The target is a UPF0033 domain-containing protein.

Target sequence: MSQEQQMDETADRQLDITAETCPMTFVRTRLALDRMQPGEVLQVLMKGEEPRRNVPRTATEQGHTVLEMVELPEGLTRLRLRKGPA

Starting nanobody, numbered sequentially along the chain: QVQLVESGGGLVQAGGSLRLSCAASGSISSILLTGWYRQAPGKQRELVAAIDFIDSTTYADSVKGRFTISRGNAKNTVYLQMNSLSVEDTAVYYCAAALRFLRRAPRRAEFYDYWGQGTQVTVSS

Here is the predicted structure of the unmutated complex.
């Protein structure tokens, strides 16, 4: 595990947007990141193809980094983002 | 399941160009990482270029500035544009795909679970 210097799996904050649709998926994610310090990790749990495509894209456009994205059962997706510099 | 088919290989003179295509079928909406690898006889497979689901790209140092990876308008196809080819680029080129993403995974061949059969690129002097 530690041999490949895996990304930190422990998130500093967690956000569940599985009950949300656009634009609230984006709004809630943006608000969570705005309250975080650069370098901190946000884990986002989301459902459906629209947030899976758009949440990581908009976060990247805002200067944050996608660390990991994994599909889970039941149409769920786990995304890990690192807050970028201000 | 995902199937990958490469095309566009062939014989080309040094200094020339080729464009490789990787066509995916099956569960293509689940692909999060697509990479081009190459293997010359007697050598290990090596990364050439990779593109992820948000179009961020990774290149091997040996091809940077000469090769460009891109995604086609149809989301099932990834291209590798190869310019300024030299004899050292001669290899079998493989397309590979993963259904998950980790930031440093593009350079890890073992991360990719689906591989094409390969297409030969031969650069003559």
């Amino acid at each position: 595990m530690s041999q490949e210097q895996q990304m930190d799996e422990t998130a500093d904050r967690q956000l569940d947007i599985t009950a949300e649709t656009c634009p609230m998926t984006f709004v809630r994610t943006r608000l969570a990141l705005d309250r975080m310090q650069p370098g901190e990790v946000l884990q986002v749990l989301m459902k459906g193809e629209e947030p899976r495509r758009n949440v990581p894209r908009t976060a990247t456009e805002q200067g944050h980094t996608v660390l990991e994205m994994v599909e889970l059962p039941e149409g769920l997706t786990r995304l890990r983002l690192r807050k970028g510099p201000a | 399941q995902v199937q990958l088919v490469e095309s566009g290989g062939g014989l080309v003179q040094a200094g020339g160009s080729l464009r490789l295509s990787c066509a995916a079928s099956g569960s293509i909406s689940s692909i999060l990482l697509t990479g081009w690898y190459r293997q010359a006889p007697g050598k290990q497979r090596e990364l050439v270029a990779a593109i992820d689901f948000i179009d961020s790209t990774t290149y091997a140092d040996s091809v940077k500035g000469r090769f460009t990876i891109s995604r086609g308008n149809a989301k099932n196809t990834v291209y590798l544009q190869m310019n300024s080819l030299s004899v050292e680029d001669t290899a079998v080129y493989y397309c590979a795909a993963a259904l998950r993403f980790l930031r440093r995974a593009p350079r890890r061949a073992e991360f990719y679970d689906y591989w094409g059969q390969g297409t030969q690129v031969t650069v003559s002097s």

All structures and binding effects described here are computed estimates that only experiments could confirm.

The first design makes two CDR3 replacements, R103L/R104E. The binder's Arg103 rests against target Thr65 and Leu67, forms a backbone hydrogen bond with Leu67, and sits near the like-charged target Arg82; binder Arg104 has no steady contact. The variant's predicted binding is far stronger than that of the start, and both replacements are carried forward. Leu103 keeps the packing and the hydrogen bond, Glu104 finds no lasting partner, and binder Lys75 now lies near target Arg53. Relief of repulsion from Arg82 is a likely reason, though neither replacement can be credited alone.

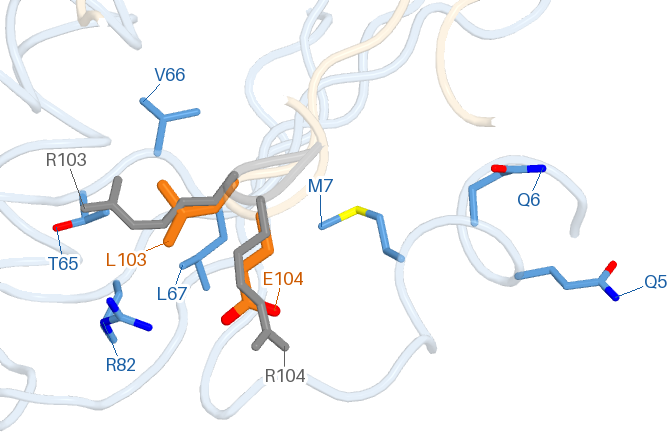
R103L/R104E near target Thr65, Leu67 and Arg82, with old side chains gray, new ones orange and target residues blue. Throughout, dashed lines are the polar contacts of just the one model drawn; only those that persist from model to model count as bonds in the text.

L103W puts tryptophan in place of the leucine lying against target Thr65 and Leu67. With this replacement, predicted affinity falls steeply. The binder no longer has a reliable modelled position on the target, which suggests that the indole is too bulky to fit where the two backbones pair.

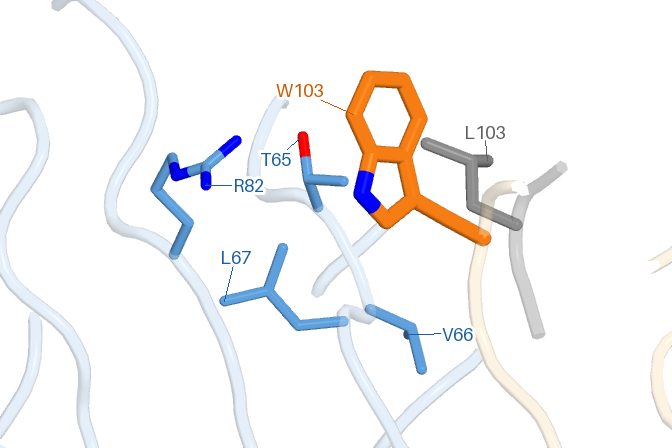
L103W beside target Thr65, Val66, Leu67 and Arg82.

S29R/I54V changes CDR1 Ser29, whose backbone hydrogen-bonds to target Arg52, and CDR2 Ile54, which touches target Arg57 and Thr60. Predicted affinity is maintained, and neither replacement is kept. Arg29 retains the hydrogen bond, as expected of a main-chain interaction. Val54 meets target Pro56 instead, binder Phe53 adds target Val66, and binder Lys75 moves away from target Arg53. The gains and losses in packing may roughly cancel.

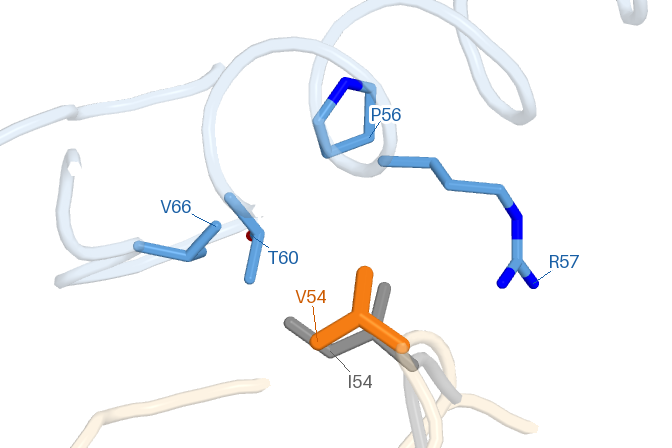
I54V among target Pro56, Arg57, Thr60 and Val66.

F53M replaces the CDR2 phenylalanine that spans Pro56 in a target helix and Met69 in a target strand. The model indicates severely impaired binding. No dependable binding arrangement emerges. Methionine is also hydrophobic, so the position probably needs the flat, rigid surface of the ring as well.

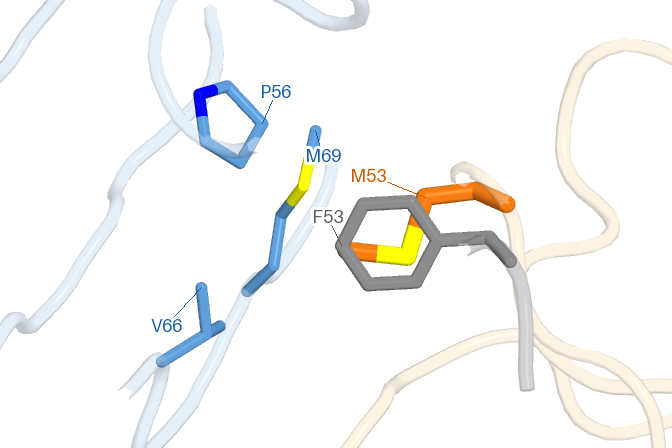
F53M with target Pro56, Val66 and Met69.

F53L/L103R places leucine at that same Pro56 and Met69 contact and restores arginine beside target Thr65 and Leu67. This variant's computed binding is far weaker than that of the best design so far. Its placement on the target is uncertain. Loss of the ring and renewed repulsion from target Arg82 could both contribute.

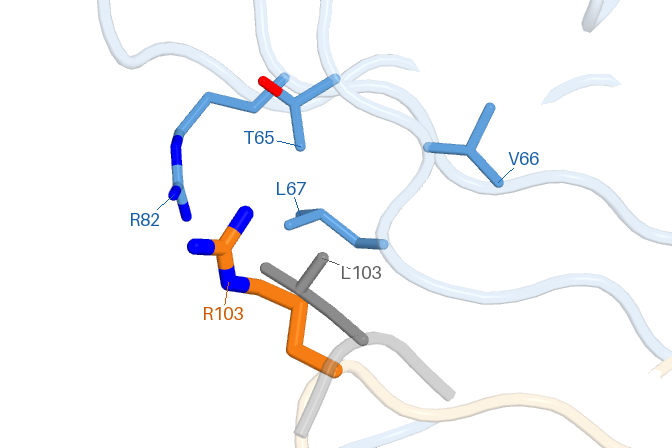
L103R alongside target Thr65, Leu67 and Arg82.

S30R lengthens a CDR1 serine that only grazes target Arg52 and Glu71. Where this replacement is made, predicted affinity climbs, and the design becomes the best so far. Arg30 forms a salt bridge with Glu71, while binder Lys75 is no longer close to target Arg53. The long, positive side chain probably helps by reaching a carboxylate that serine is too short to engage.

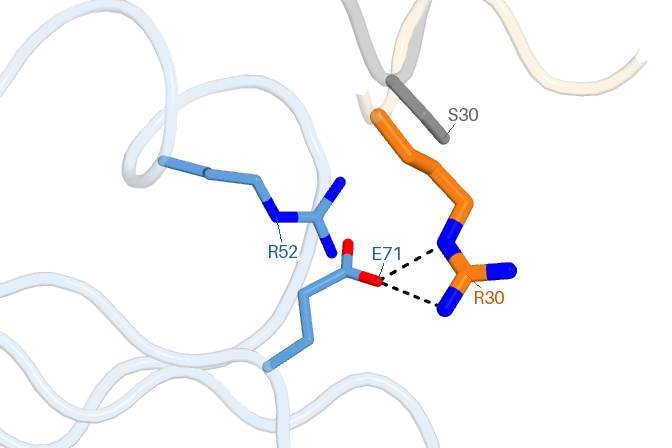
S30R with target Arg52 and Glu71.

F53L/L102D alters the binder's ring over target Pro56 and Met69 together with Leu102, which leans on target Glu68. Predicted affinity is much worsened. The modelled complex is too uncertain to assign contacts. Aspartate would bring a negative charge close to Glu68, but the missing ring might account for the loss by itself.

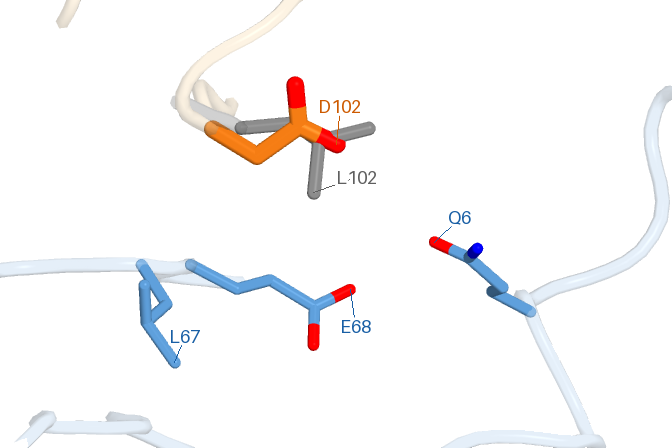
L102D, laid onto the earlier design's pose, with target Gln6, Leu67 and Glu68.

R100L replaces a CDR3 arginine that only brushes target Met69 and Val70. The prediction is greatly impaired binding. The binder shifts on the target: Leu100 settles against target Leu67, and binder Phe101 loses its contacts with Leu67 and Glu68. The new hydrophobic side chain may compete with its neighbor for Leu67 and pull the loop out of place, so a lightly engaged residue is not necessarily free to change.

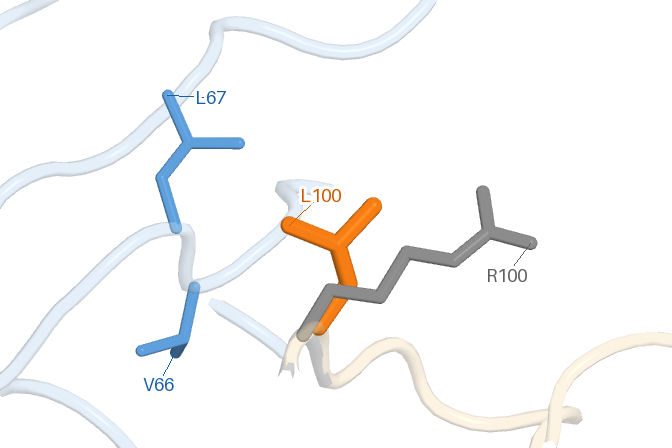
R100L with target Val66 and Leu67, the old binder laid onto the new pose.

R30S/I54V returns the arginine paired with target Glu71 to serine and shortens Ile54, which here touches target Thr60. This variant is predicted to bind more weakly than the best design so far. Ser30 hardly reaches target Arg52 and Glu71, Val54 contacts target Pro56, and binder Phe53 gains target Val66. Since the earlier design containing I54V changes little, the lost salt bridge is the likelier cause.

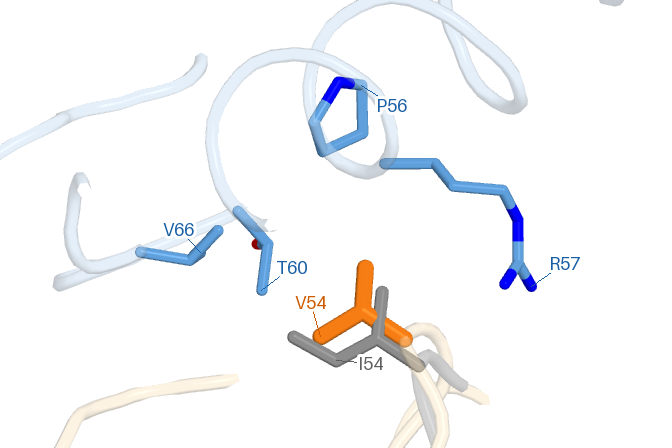
I54V beside target Pro56, Arg57, Thr60 and Val66.

F53V sets a small, branched side chain where the binder's ring covers target Pro56 and Met69. With valine here, computed affinity drops sharply. The binder finds no convincing placement, plausibly because valine cannot span the gap between the target's helix and strand.

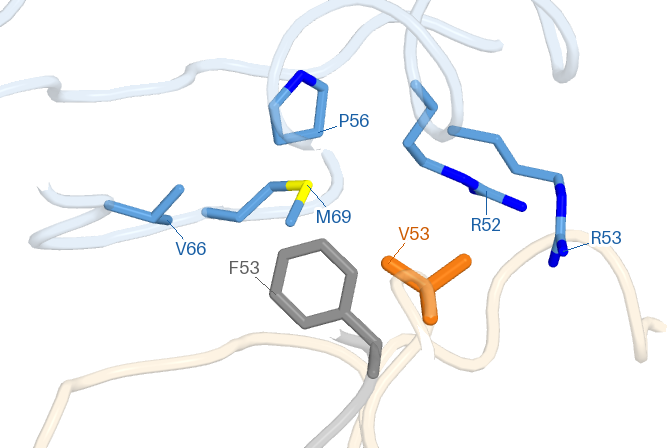
F53V with target Arg52, Arg53, Pro56, Val66 and Met69.

L103E introduces an acid in place of the leucine resting on target Thr65 and Leu67. Affinity for the target is predicted to be much worse. Glu103 keeps the backbone hydrogen bond and forms a salt bridge with target Arg82, but the leucine's packing is gone, and binder Phe101 loses target Glu68. The charge pair apparently cannot repay the lost hydrophobic contact and the cost of drawing a carboxylate out of water.

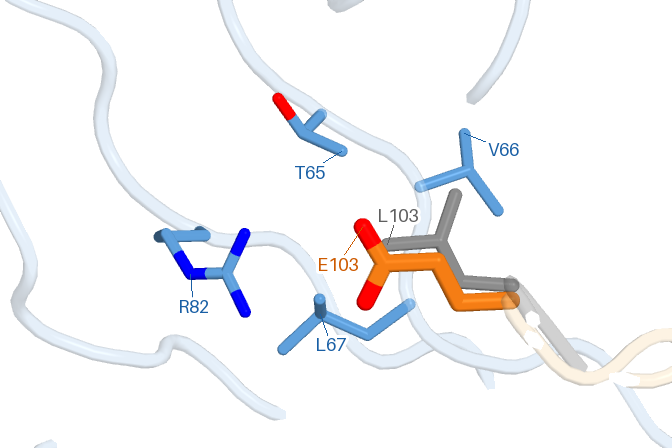
L103E near target Thr65, Leu67 and Arg82.

I54Q exchanges the isoleucine touching target Thr60 for a polar amide. Modelled binding is essentially unaltered, and isoleucine stays. Gln54 hydrogen-bonds to Thr60, seemingly an even trade for the packing it replaces.

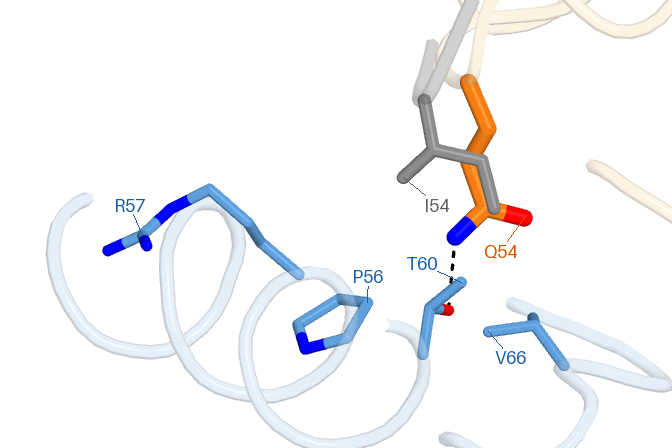
I54Q with target Pro56, Arg57, Thr60 and Val66.

D52G removes the side chain of the binder's Asp52, a CDR2 residue with no stable target contact. This variant's predicted binding is stronger than that of the best design so far, and Gly52 is carried forward. Glycine has no steady contact either, but binder Phe53 and Ile54 both now reach target Val66. Meanwhile, binder Ile54 leaves target Thr60, Phe101 leaves target Glu68, and Leu103 leaves target Thr65. Glycine's backbone freedom, or the removal of a charge, may let CDR2 settle against the hydrophobic surface, although the contacts alone do not establish why the exchange pays.

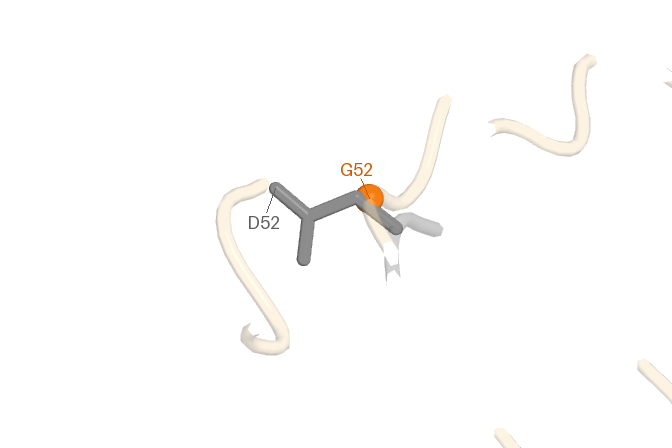
D52G, with no target residue close enough to be drawn.

R30K/F53Y changes the arginine bridging to target Glu71 and adds a hydroxyl to the ring seated on target Pro56, Val66 and Met69. Where both replacements are made, expected affinity falls a long way. Lys30 touches Glu71 without a salt bridge. Tyr53 keeps Met69 but leaves Pro56 and Val66 for target Arg52 and Arg53, hydrogen-bonding to the latter's backbone, while binder Leu103 regains target Thr65. Both replacements are chemically conservative, yet each gives up an interaction, and either could explain the loss.

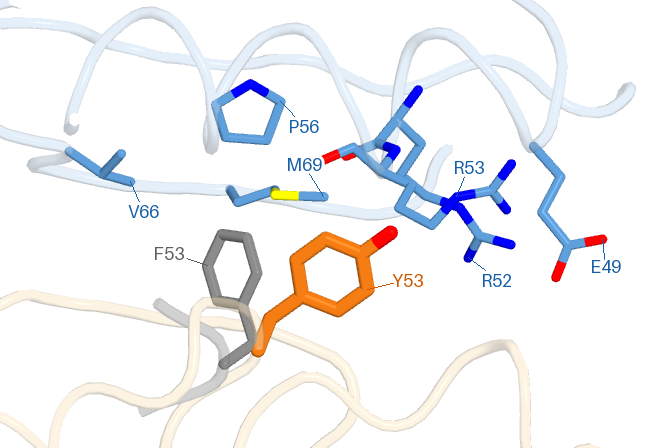
F53Y among target Arg52, Arg53, Pro56, Val66 and Met69.

F53W/F101W enlarges two binder rings: Phe53, on target Pro56, Val66 and Met69, and Phe101, which lies against target Val66 and Leu67 and pairs its backbone with Met69. The model reports heavily impaired binding. It yields no trustworthy arrangement of the complex. Two indoles may crowd the surface around Val66, but their effects cannot be separated.

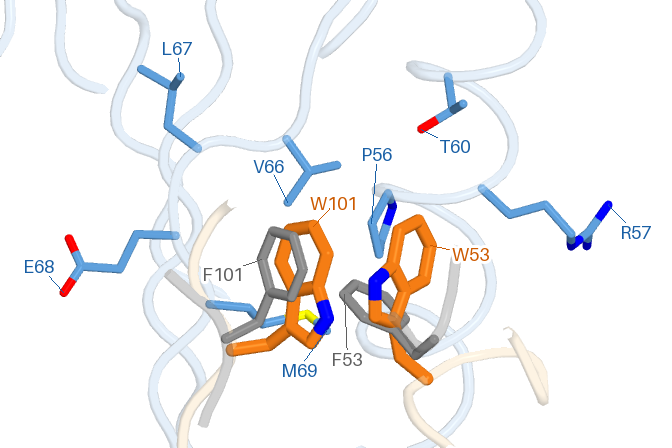
F53W/F101W with target Pro56, Val66, Leu67 and Met69.

R30H/F101K replaces the salt-bridge partner of target Glu71 and the ring lying on target Val66 and Leu67. Computed affinity is greatly worsened. The binder's position is unresolved. Histidine is shorter than arginine and mostly neutral, while lysine brings charge to a hydrophobic patch, so both are plausible causes.

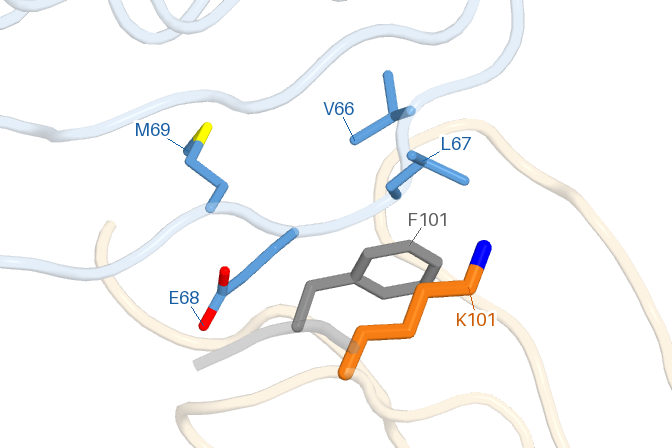
F101K beside target Val66, Leu67, Glu68 and Met69.

L32F puts a ring in place of the CDR1 leucine that contacts target Met69. The variant's modelled binding is far weaker than that of the best design so far. Phe32 keeps Met69 and adds target Arg52, but the backbone of binder Ser29 loses its hydrogen bond to that arginine. The larger side chain may push Arg52 away from its partner.

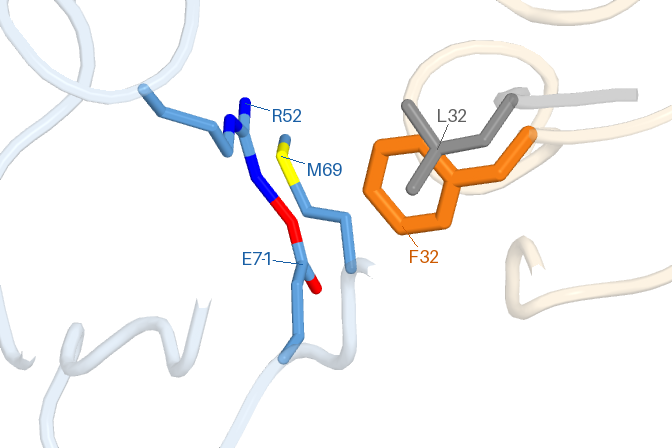
L32F with target Arg52, Met69 and Glu71.

L32Y/L102H changes the binder leucines touching target Met69 and Glu68, respectively. With these replacements, predicted affinity declines steeply. No reliable contacts can be read from the model. Tyrosine probably shares phenylalanine's difficulty at position 32, and the contribution of His102 remains unknown.

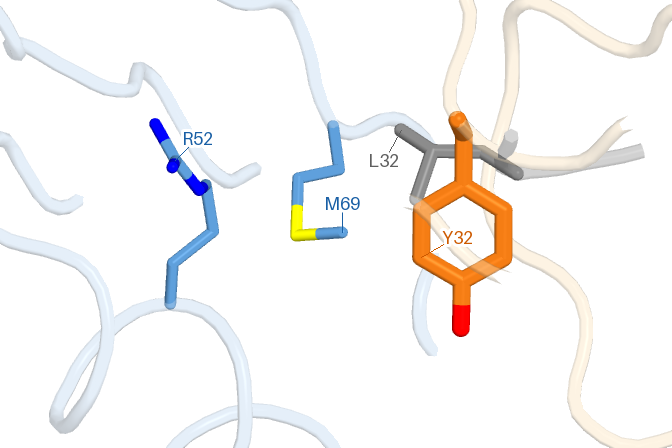
L32Y near target Arg52 and Met69.

The best design overall carries S30R/D52G/R103L/R104E. It is predicted to bind far better than the start, and its interface is modelled with confidence.

Final sequence: QVQLVESGGGLVQAGGSLRLSCAASGSISRILLTGWYRQAPGKQRELVAAIGFIDSTTYADSVKGRFTISRGNAKNTVYLQMNSLSVEDTAVYYCAAALRFLLEAPRRAEFYDYWGQGTQVTVSS

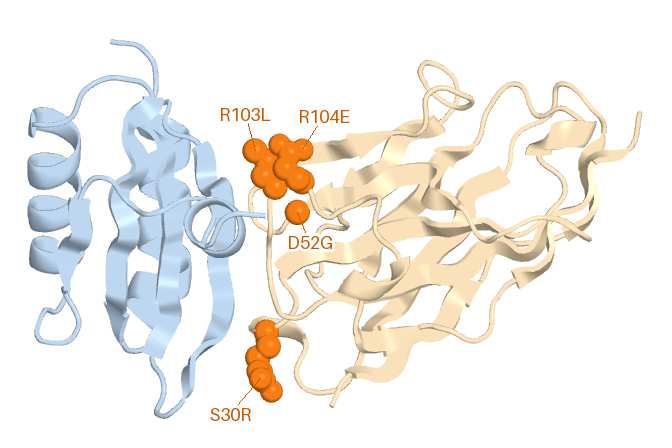
The whole final complex, with the target pale blue, the binder pale orange and side chains that differ from the start as orange spheres.

The predictions favor a binder whose CDR3 pairs with the target strand at Leu67 and Met69 and covers it with hydrophobic side chains. Binder Phe101 and Leu103 supply the backbone hydrogen bonds, with Leu102 against target Glu68 and Arg100 against target Val70. Position 103 prefers a medium aliphatic residue to bulk or charge, and position 100 prefers arginine to leucine. The evidence for positions 101 and 102 comes only from paired replacements.

In CDR2, the predictions favor phenylalanine at 53, across target Pro56, Val66 and Met69, with glycine before it; every design that replaces this ring fares much worse. Position 54 is more tolerant and accepts glutamine. In CDR1, they favor arginine at 30 for target Glu71 and leucine at 32 for target Met69, leaving the Ser29 backbone bonded to target Arg52. The changes to avoid are aromatic side chains at binder positions 32 and 103, and new polar contacts gained at the expense of the central hydrophobic packing.